# Side-chain swaps in a minibinder against a WYL domain-containing protein

The target is a WYL domain-containing protein from Bacillota.

Target sequence: MLLSDQQKYIISVLKQVKYIRLRQLYSLTVQHYRKERFEISQHRMDVMLRQLRTGTNFVYFQEDVVCYGKRTVDERYLEAVDVMLELTYCEPEFFSCERLEPPRLLRFTGQTRKLSFLHTVAWMDTPYRIMAIQRMKGERLIWISDRSNGYGIELPHHHILAVRQEDGTHRFFGSQEPEKI

Starting binder sequence: MKYTEFDLKDYREAQELNKELNKKLEKSEKEDLSDKIIKEVEEAYDYFIANMPDYIEFLKKAIKILE

In silico complex, binder last:
């Protein structure tokens, strides 16, 4: 199958994320090409994805999720993709889900070489797992939570808290140093 | 743990300034000054993620120094 430049871009994203919701992939693709002054309609996106599905042996659909290869879908990971897109205005520079130990879900960066910060989105699961996490050098933790108080736990590192809202978006909080005597 | 809500606009502004600072750091011939700026950001990283206005001010100053 001959691939258009836009389809090559879509495949490159799928290789990085492994799977992603259609709406998330559309947001990434639209924002990417808007910088080149090219507007991609939803219809054009749907056509390109249908062509990839039928013309390749590695693009799969599972309901509203597009996968690079067959795989099990983790809804927590898909929420982590939403958090990344919200923080980066749908313009992440680099992102990966590979070789991340739980509770980590997704890692991305917002800049290039000299002063780079690794943003890691993680699921606020259990107190033990959360308290046991060891930050990598330059890693910024972003915890997904359903509670604005972070379950009342004193976490060992400064972090961003992404609190889920009813509409599926997040509100973002920076942790403060706890007061001490 | 105390939490302070921040606006996505401030977070995104800090990221754009950080991109600009990185470009200046790559082009700078003042290696000692560049290394000092990098070290200061790395040492204060945790503080900056909780204090976006302070981070923005720091980045603006650092960019200006490297002009």
């Amino acid at each position: 199958m001959l691939l258009s430049d836009q389809q090559k871009y879509i495949i490159s994203v799928l290789k990085q994320v492994k799977y992603i919701r259609l709406r998330q992939l559309y947001s990434l693709t639209v924002q990417h090409y808007r910088k080149e002054r090219f507007e991609i309609s939803q219809h054009r996106m749907d056509v390109m994805l249908r062509q990839l599905r039928t013309g390749t042996n590695f693009v799969y659909f599972q309901e509203d999720v597009v996968c690079y290869g067959k795989r099990t879908v983790d809804e927590r990971y898909l929420e982590a993709v939403d958090v990344m897109l919200e923080l980066t205005y749908c313009e992440p520079e680099f992102f990966s889900c590979e070789r991340l130990e739980p509770p980590r879900l997704l890692r991305f960066t917002g800049q290039t070489r000299k002063l780079s910060f690794l943003h890691t989105v993680a699921w606020m699961d259990t107190p033990y797992r959360i308290m046991a996490i060891q930050r990598m050098k330059g890693e910024r933790l972003i915890w997904i939570s359903d509670r604005s108080n972070g379950y009342g736990i004193e976490l060992p590192h400064h972090h961003i808290l992404a609190v889920r809202q009813e509409d599926g978006t997040h509100r973002f909080f920076g942790s403060q140093e706890p007061e001490k005597i | 743990m105390k939490y302070t809500e921040f606006d996505l606009k401030d977070y995104r502004e800090a990221q754009e300034l950080n991109k600009e600072l990185n470009k200046k750091l790559e082009k700078s011939e003042k290696e000692d000054l560049s290394d000092k700026i990098i070290k200061e950001v790395e040492e204060a990283y945790d503080y900056f993620i909780a204090n976006m206005p302070d981070y923005i001010e720091f980045l603006k100053k650092a960019i200006k120094i490297l002009e």

All structures and binding outcomes here are computed predictions, and none has been measured.

## Tyr3 to Val

Binder Tyr3, in the N-terminal strand, hydrogen-bonds to target His159 and lies against Asn149, Leu161, Phe173 and Ser175. Swapping it for Val is a probable wash for predicted binding, so the starting design remains the current lead. Valine touches target Leu155 and Phe173 and lacks the hydrogen bond, which suggests that the ring and hydroxyl are dispensable.

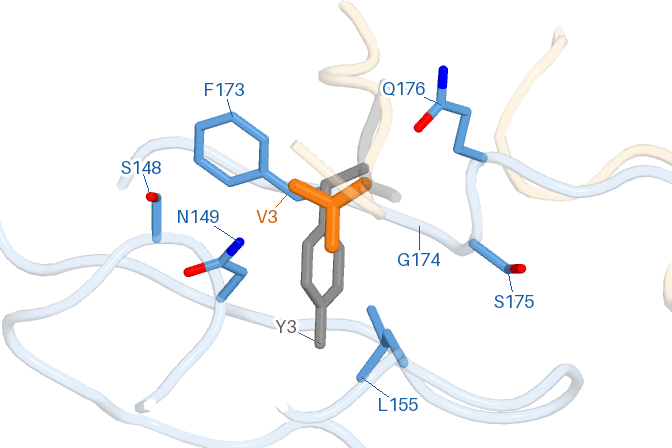
Tyr3 to Val, with the old side chain gray, the new one orange and target residues, including Leu155 and Phe173, blue. In every panel, a dashed line is a polar contact in that particular model; the text follows the consensus of the predictions, so the two can differ.

## Tyr11 to Arg

In the binder's first helix, Tyr11 rests on target Leu87 and Ile160 and hydrogen-bonds to His119. With Arg here, predicted affinity is sharply down, and the candidate is dropped. No reliable bound arrangement emerges, so its contacts are unknown. A flexible, charged side chain is probably a poor substitute for an aromatic ring on this nonpolar patch.

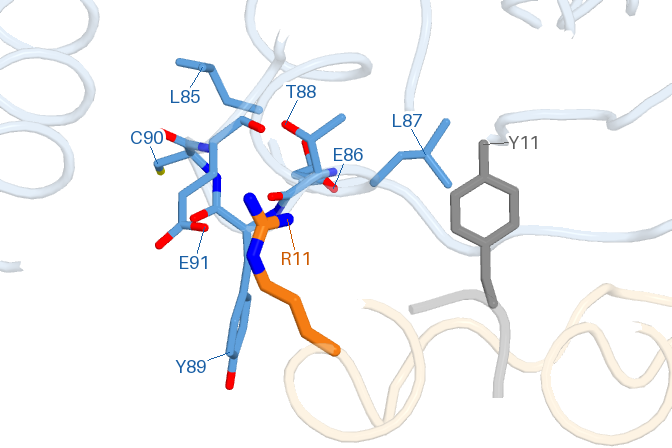
Tyr11 to Arg, overlaid on the earlier design's pose, with target residues Leu85 through Glu91.

## Asp46 to Phe

Asp46, in the binder's second helix, forms a salt bridge with target Arg135 and touches His158. Should Phe be adopted, the target is expected to be held about as tightly, so the current lead stands. The ring lies against both target residues, and this packing may offset the lost charge pair.

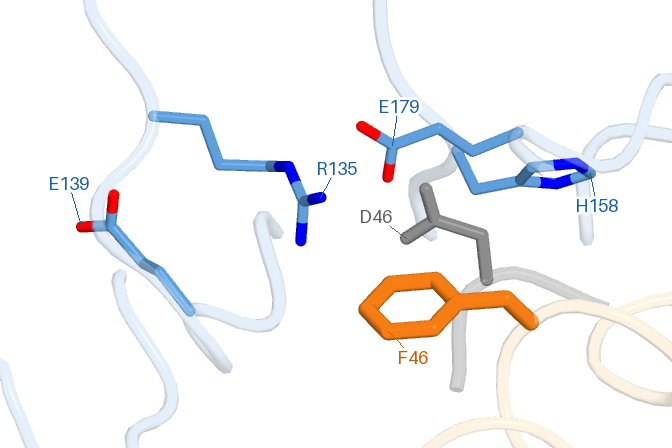
Asp46 to Phe, with target Arg135, Glu139, His158 and Glu179.

## Asp46 to Thr

This candidate gives binder Asp46, the partner of target Arg135, a small neutral replacement. Thr is a probable wash in modelled binding and is not kept. It stays against target His158 and hydrogen-bonds to it through the binder backbone. The salt bridge appears to add little net benefit, as is common for charge pairs near water.

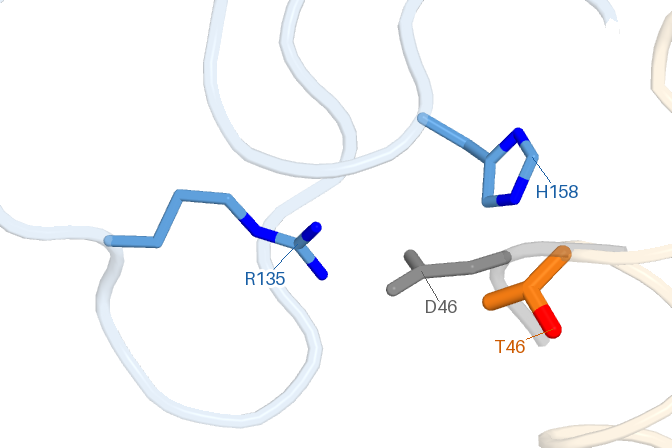
Asp46 to Thr, with target Arg135 and His158.

## Asn22 to Ser and Ala50 to Leu

Binder Asn22, in the first helix, hydrogen-bonds to the backbone of target Lys114 and Leu115, while the backbone of binder loop residue Ala50 bonds to target Gln176. With Ser22 and Leu50, predicted affinity is essentially flat, and neither is retained. Serine keeps only the bond to target Lys114, and leucine meets His158 and Gln176. A loss and a gain may cancel, or both swaps may matter little.

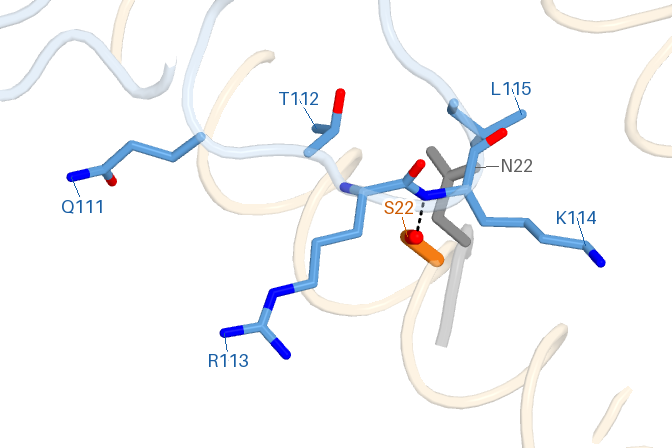
Asn22 to Ser, with target residues Gln111 through Leu115.

## Phe6 to Val and Ala50 to Gln

Phe6, just past the binder's strand, sits against target Ile160, Phe172, Phe173 and Gly174, and binder Ala50 bonds through its backbone to target Gln176. Should Val6 and Gln50 be adopted, the target is predicted to be held more weakly, so both are discarded. Valine preserves a backbone hydrogen bond with target Phe172 but no longer reaches Ile160 or Gly174. Glutamine touches target Gln176 without the former bond. Reduced nonpolar coverage is a plausible cause, although neither swap is tested alone.

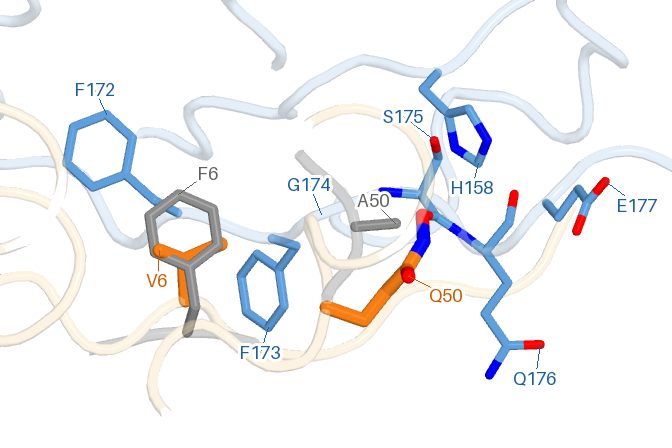
Phe6 to Val and Ala50 to Gln, with target His158 and Phe172 through Glu177.

## Asp46 to Ser

Serine next replaces binder Asp46, beside target Arg135 and His158. The prediction for binding is a probable wash, leaving the current lead unchanged. Like threonine, serine contacts target His158 and bonds to it through the binder backbone. Neither charge nor size seems decisive at this position.

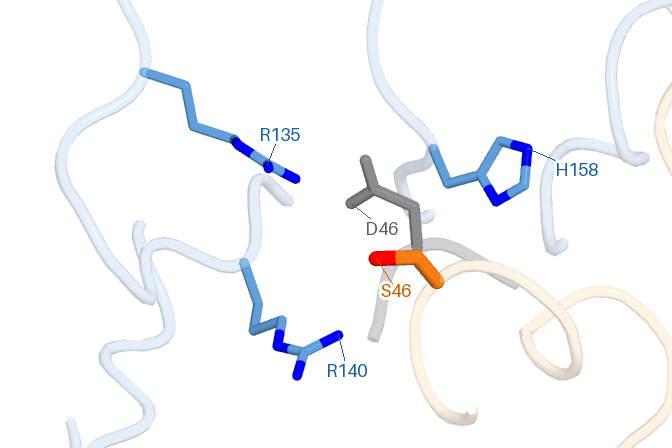
Asp46 to Ser, with target Arg135, Arg140 and His158.

## Tyr3 to Ser and Glu26 to Ile

Binder Tyr3 covers the target surface around His159 and Phe173, and binder Glu26, in the first helix, leans on target Lys114. For Ser3 with Ile26, computed affinity is about level, and the pair is set aside. Serine only grazes the target, while isoleucine contacts target Arg113. Together with the valine result, this suggests that the binder's strand does not depend on a large side chain at position 3.

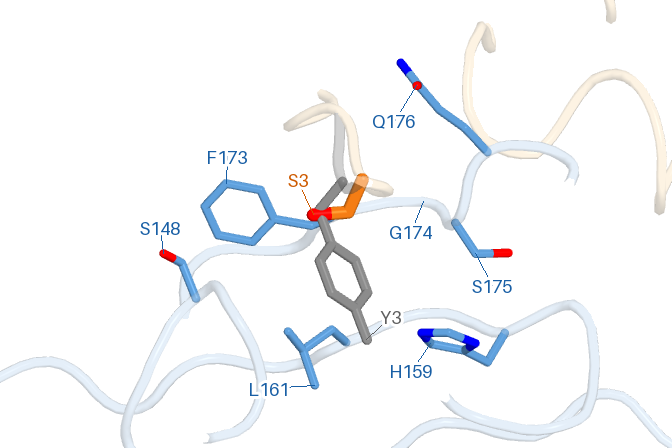
Tyr3 to Ser, with target residues including His159, Leu161 and Phe173.

## Val41 to Phe

Val41, in the binder's second helix, contacts target Leu115 and Phe117. Should Phe take its place, the modelled hold on the target stays much the same, so valine remains. The ring meets the same partners. Elsewhere, binder Glu26 gains a salt bridge with target Arg113, while binder Leu25 and Glu26 lose touch with target Lys114. The extra bulk seems to redistribute contacts without net gain.

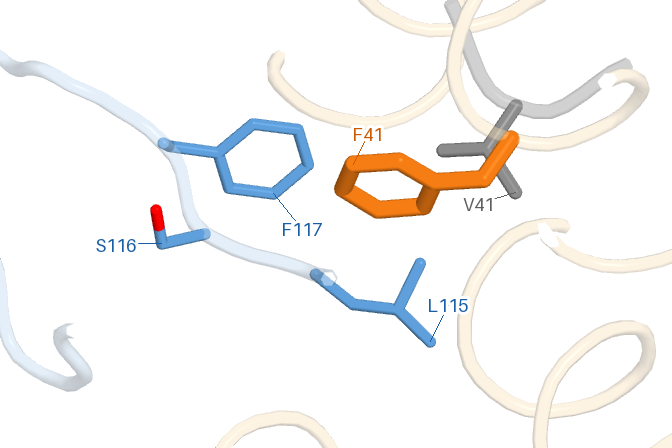
Val41 to Phe, with target Leu115, Ser116 and Phe117.

## Tyr55 to Ala

Tyr55, in the binder's third helix, only brushes target Phe117. Trimming it to Ala is a probable wash for predicted affinity and is not carried forward. Alanine makes no lasting contact with the target, consistent with a position at the margin of the interface.

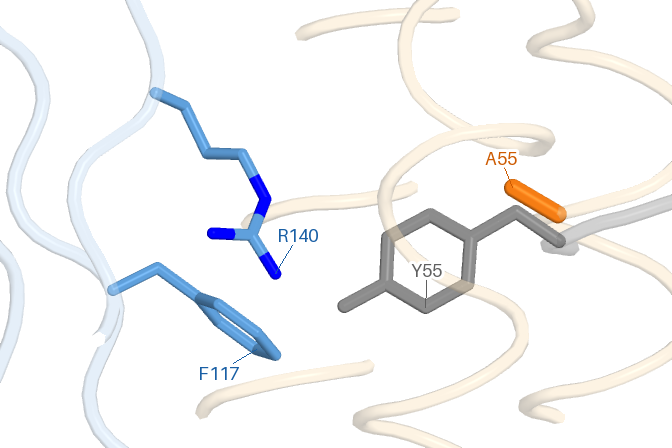
Tyr55 to Ala, with target Phe117 and Arg140.

## Val41 to Ile and Ala50 to His

Binder Val41 lies against target Leu115 and Phe117, and the backbone of binder Ala50 bonds to target Gln176. With Ile41 and His50, predicted affinity is roughly flat, and the current lead stays. Isoleucine contacts only target Leu115, while histidine exchanges the hydrogen bond for packing against Gly174 and Gln176. Both positions appear to accept larger side chains without clear benefit.

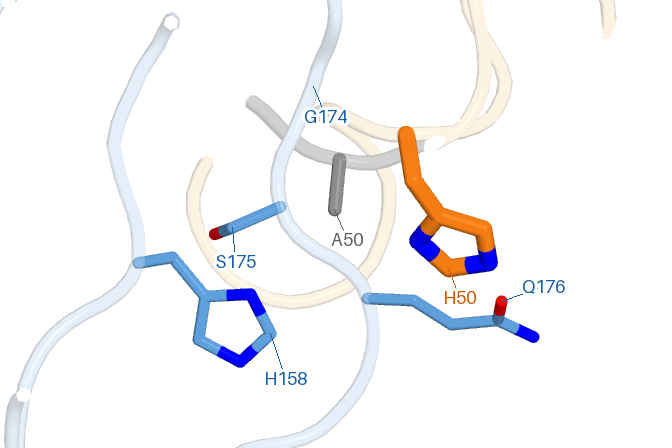
Ala50 to His, with target His158, Gly174, Ser175 and Gln176.

## Leu25 to Trp

Leu25, in the binder's first helix, rests against target Lys114 and Leu115. Should Trp be adopted, the target is expected to be held about equally tightly, and leucine is kept. Tryptophan touches only target Lys114, and binder Asn22 loses its bond to that residue's backbone. This target loop probably offers no pocket that rewards a large ring.

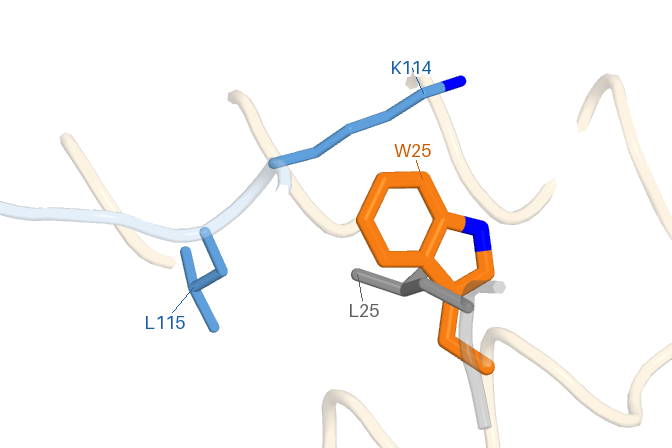
Leu25 to Trp, with target Lys114 and Leu115.

## Asn22 to Asp

Binder Asn22 presents a neutral amide to the backbone of target Lys114 and Leu115. Swapping it for Asp is a probable improvement in predicted binding, and this candidate becomes the current lead. Aspartate hydrogen-bonds to the backbone of target Arg113, Lys114 and Leu115 and also touches Thr112. Binder Glu26 gains a salt bridge with target Arg113, and binder Glu42 gains hydrogen bonds with target Ser116 and Arg140.

A carboxylate can accept hydrogen bonds from successive backbone NH groups, and its charge complements this basic loop. That likely explains why it fares better than the similarly sized asparagine, and it fits the absence of a gain in the candidate with the shorter, neutral serine.

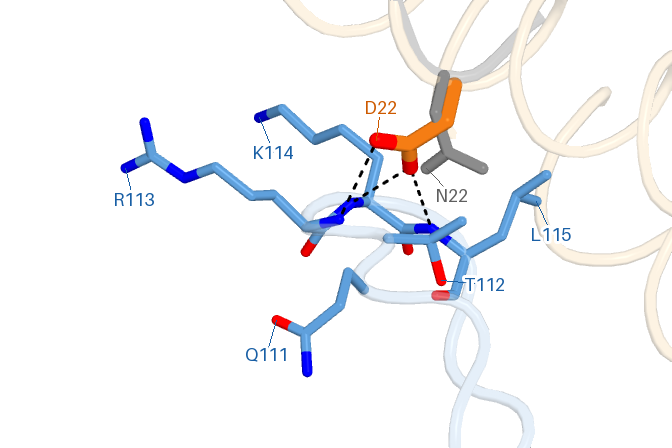
Asn22 to Asp, with target Gln111, Thr112, Arg113, Lys114 and Leu115.

## Arg12 to Met and Glu26 to Lys

In the current lead's first helix, Arg12 lies on target Tyr89, while Glu26 pairs with target Arg113 and touches Lys114. With Met12 and Lys26, predicted affinity is down, and both are rejected. Methionine contacts target Thr88 and Tyr89, and lysine stays beside Arg113 without the salt bridge. Positive charge facing the basic loop may be unfavorable, but its effect cannot be separated from the swap at position 12.

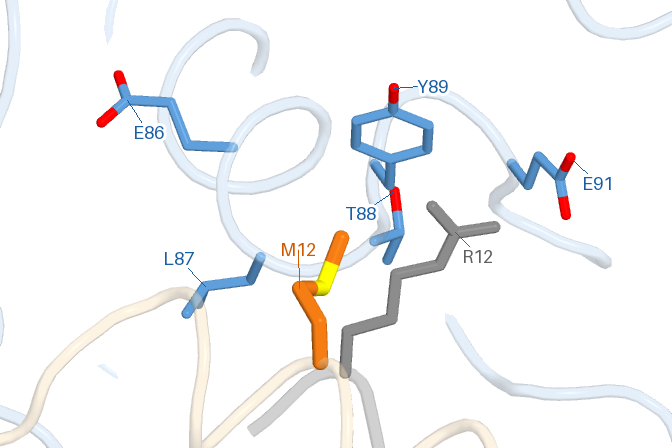
Arg12 to Met, with target Glu86 through Tyr89 and Glu91.

## Thr4 to Gly and Ile49 to Leu

Thr4, in the binder's strand, pairs backbone to backbone with target Gly174 and hydrogen-bonds to Gln176. Binder Ile49, in the loop after the second helix, touches target His158, Ile160 and Gly174. Should Gly4 and Leu49 be adopted, the target is predicted to be held more tightly, and this candidate becomes the current lead.

Glycine keeps the backbone pairing but gives up the bond to target Gln176. Leucine retains isoleucine's partners and adds target His159, while binder Tyr45 gains contact with target His119. The binder's Glu26 salt bridge and recently gained Glu42 hydrogen bonds are lost. A closer fit around target His158 to Ile160 may outweigh these losses, though either swap or both could be responsible.

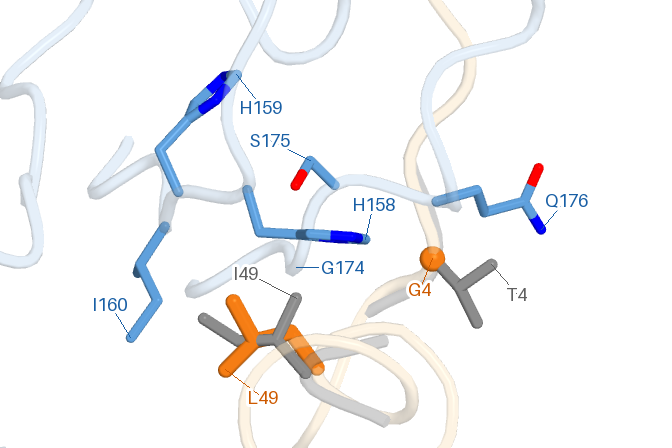
Thr4 to Gly and Ile49 to Leu, with target His158 through Ile160 and Gly174 through Gln176.

## Thr4 to Gly, Asn22 to Asp and Ile49 to Leu combined

The best design overall carries these three swaps. Its predicted binding is far better than that of the starting design, and its interface is modelled with confidence.

Final binder sequence: MKYGEFDLKDYREAQELNKELDKKLEKSEKEDLSDKIIKEVEEAYDYFLANMPDYIEFLKKAIKILE

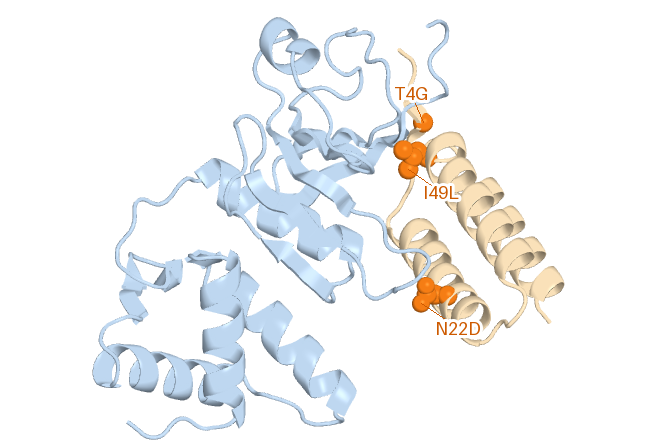
The whole final complex, with the target pale blue, the binder pale orange and side chains that differ from the start as orange spheres.

The predictions favor a binder that pairs its backbone with target Phe172, Gly174 and Gln176 and covers the nonpolar surface around target Leu87 and Ile160. In the best design, aromatic Phe6 and Tyr11 and aliphatic Leu8 and Leu49 supply that cover, with Leu49 and Gly4 supported only as a pair. At the target's Arg113 to Leu115 loop, the clearest preference is a short, acidic hydrogen-bond acceptor at binder position 22, with nonpolar binder residues nearby resting on target Leu115.

Binder positions 3, 46 and 55 appear permissive, and extra bulk at 25, 41 or 50 brings no evident gain. The predictions argue most strongly against Arg at binder position 11, and also against Val6 combined with Gln50 and Met12 combined with Lys26.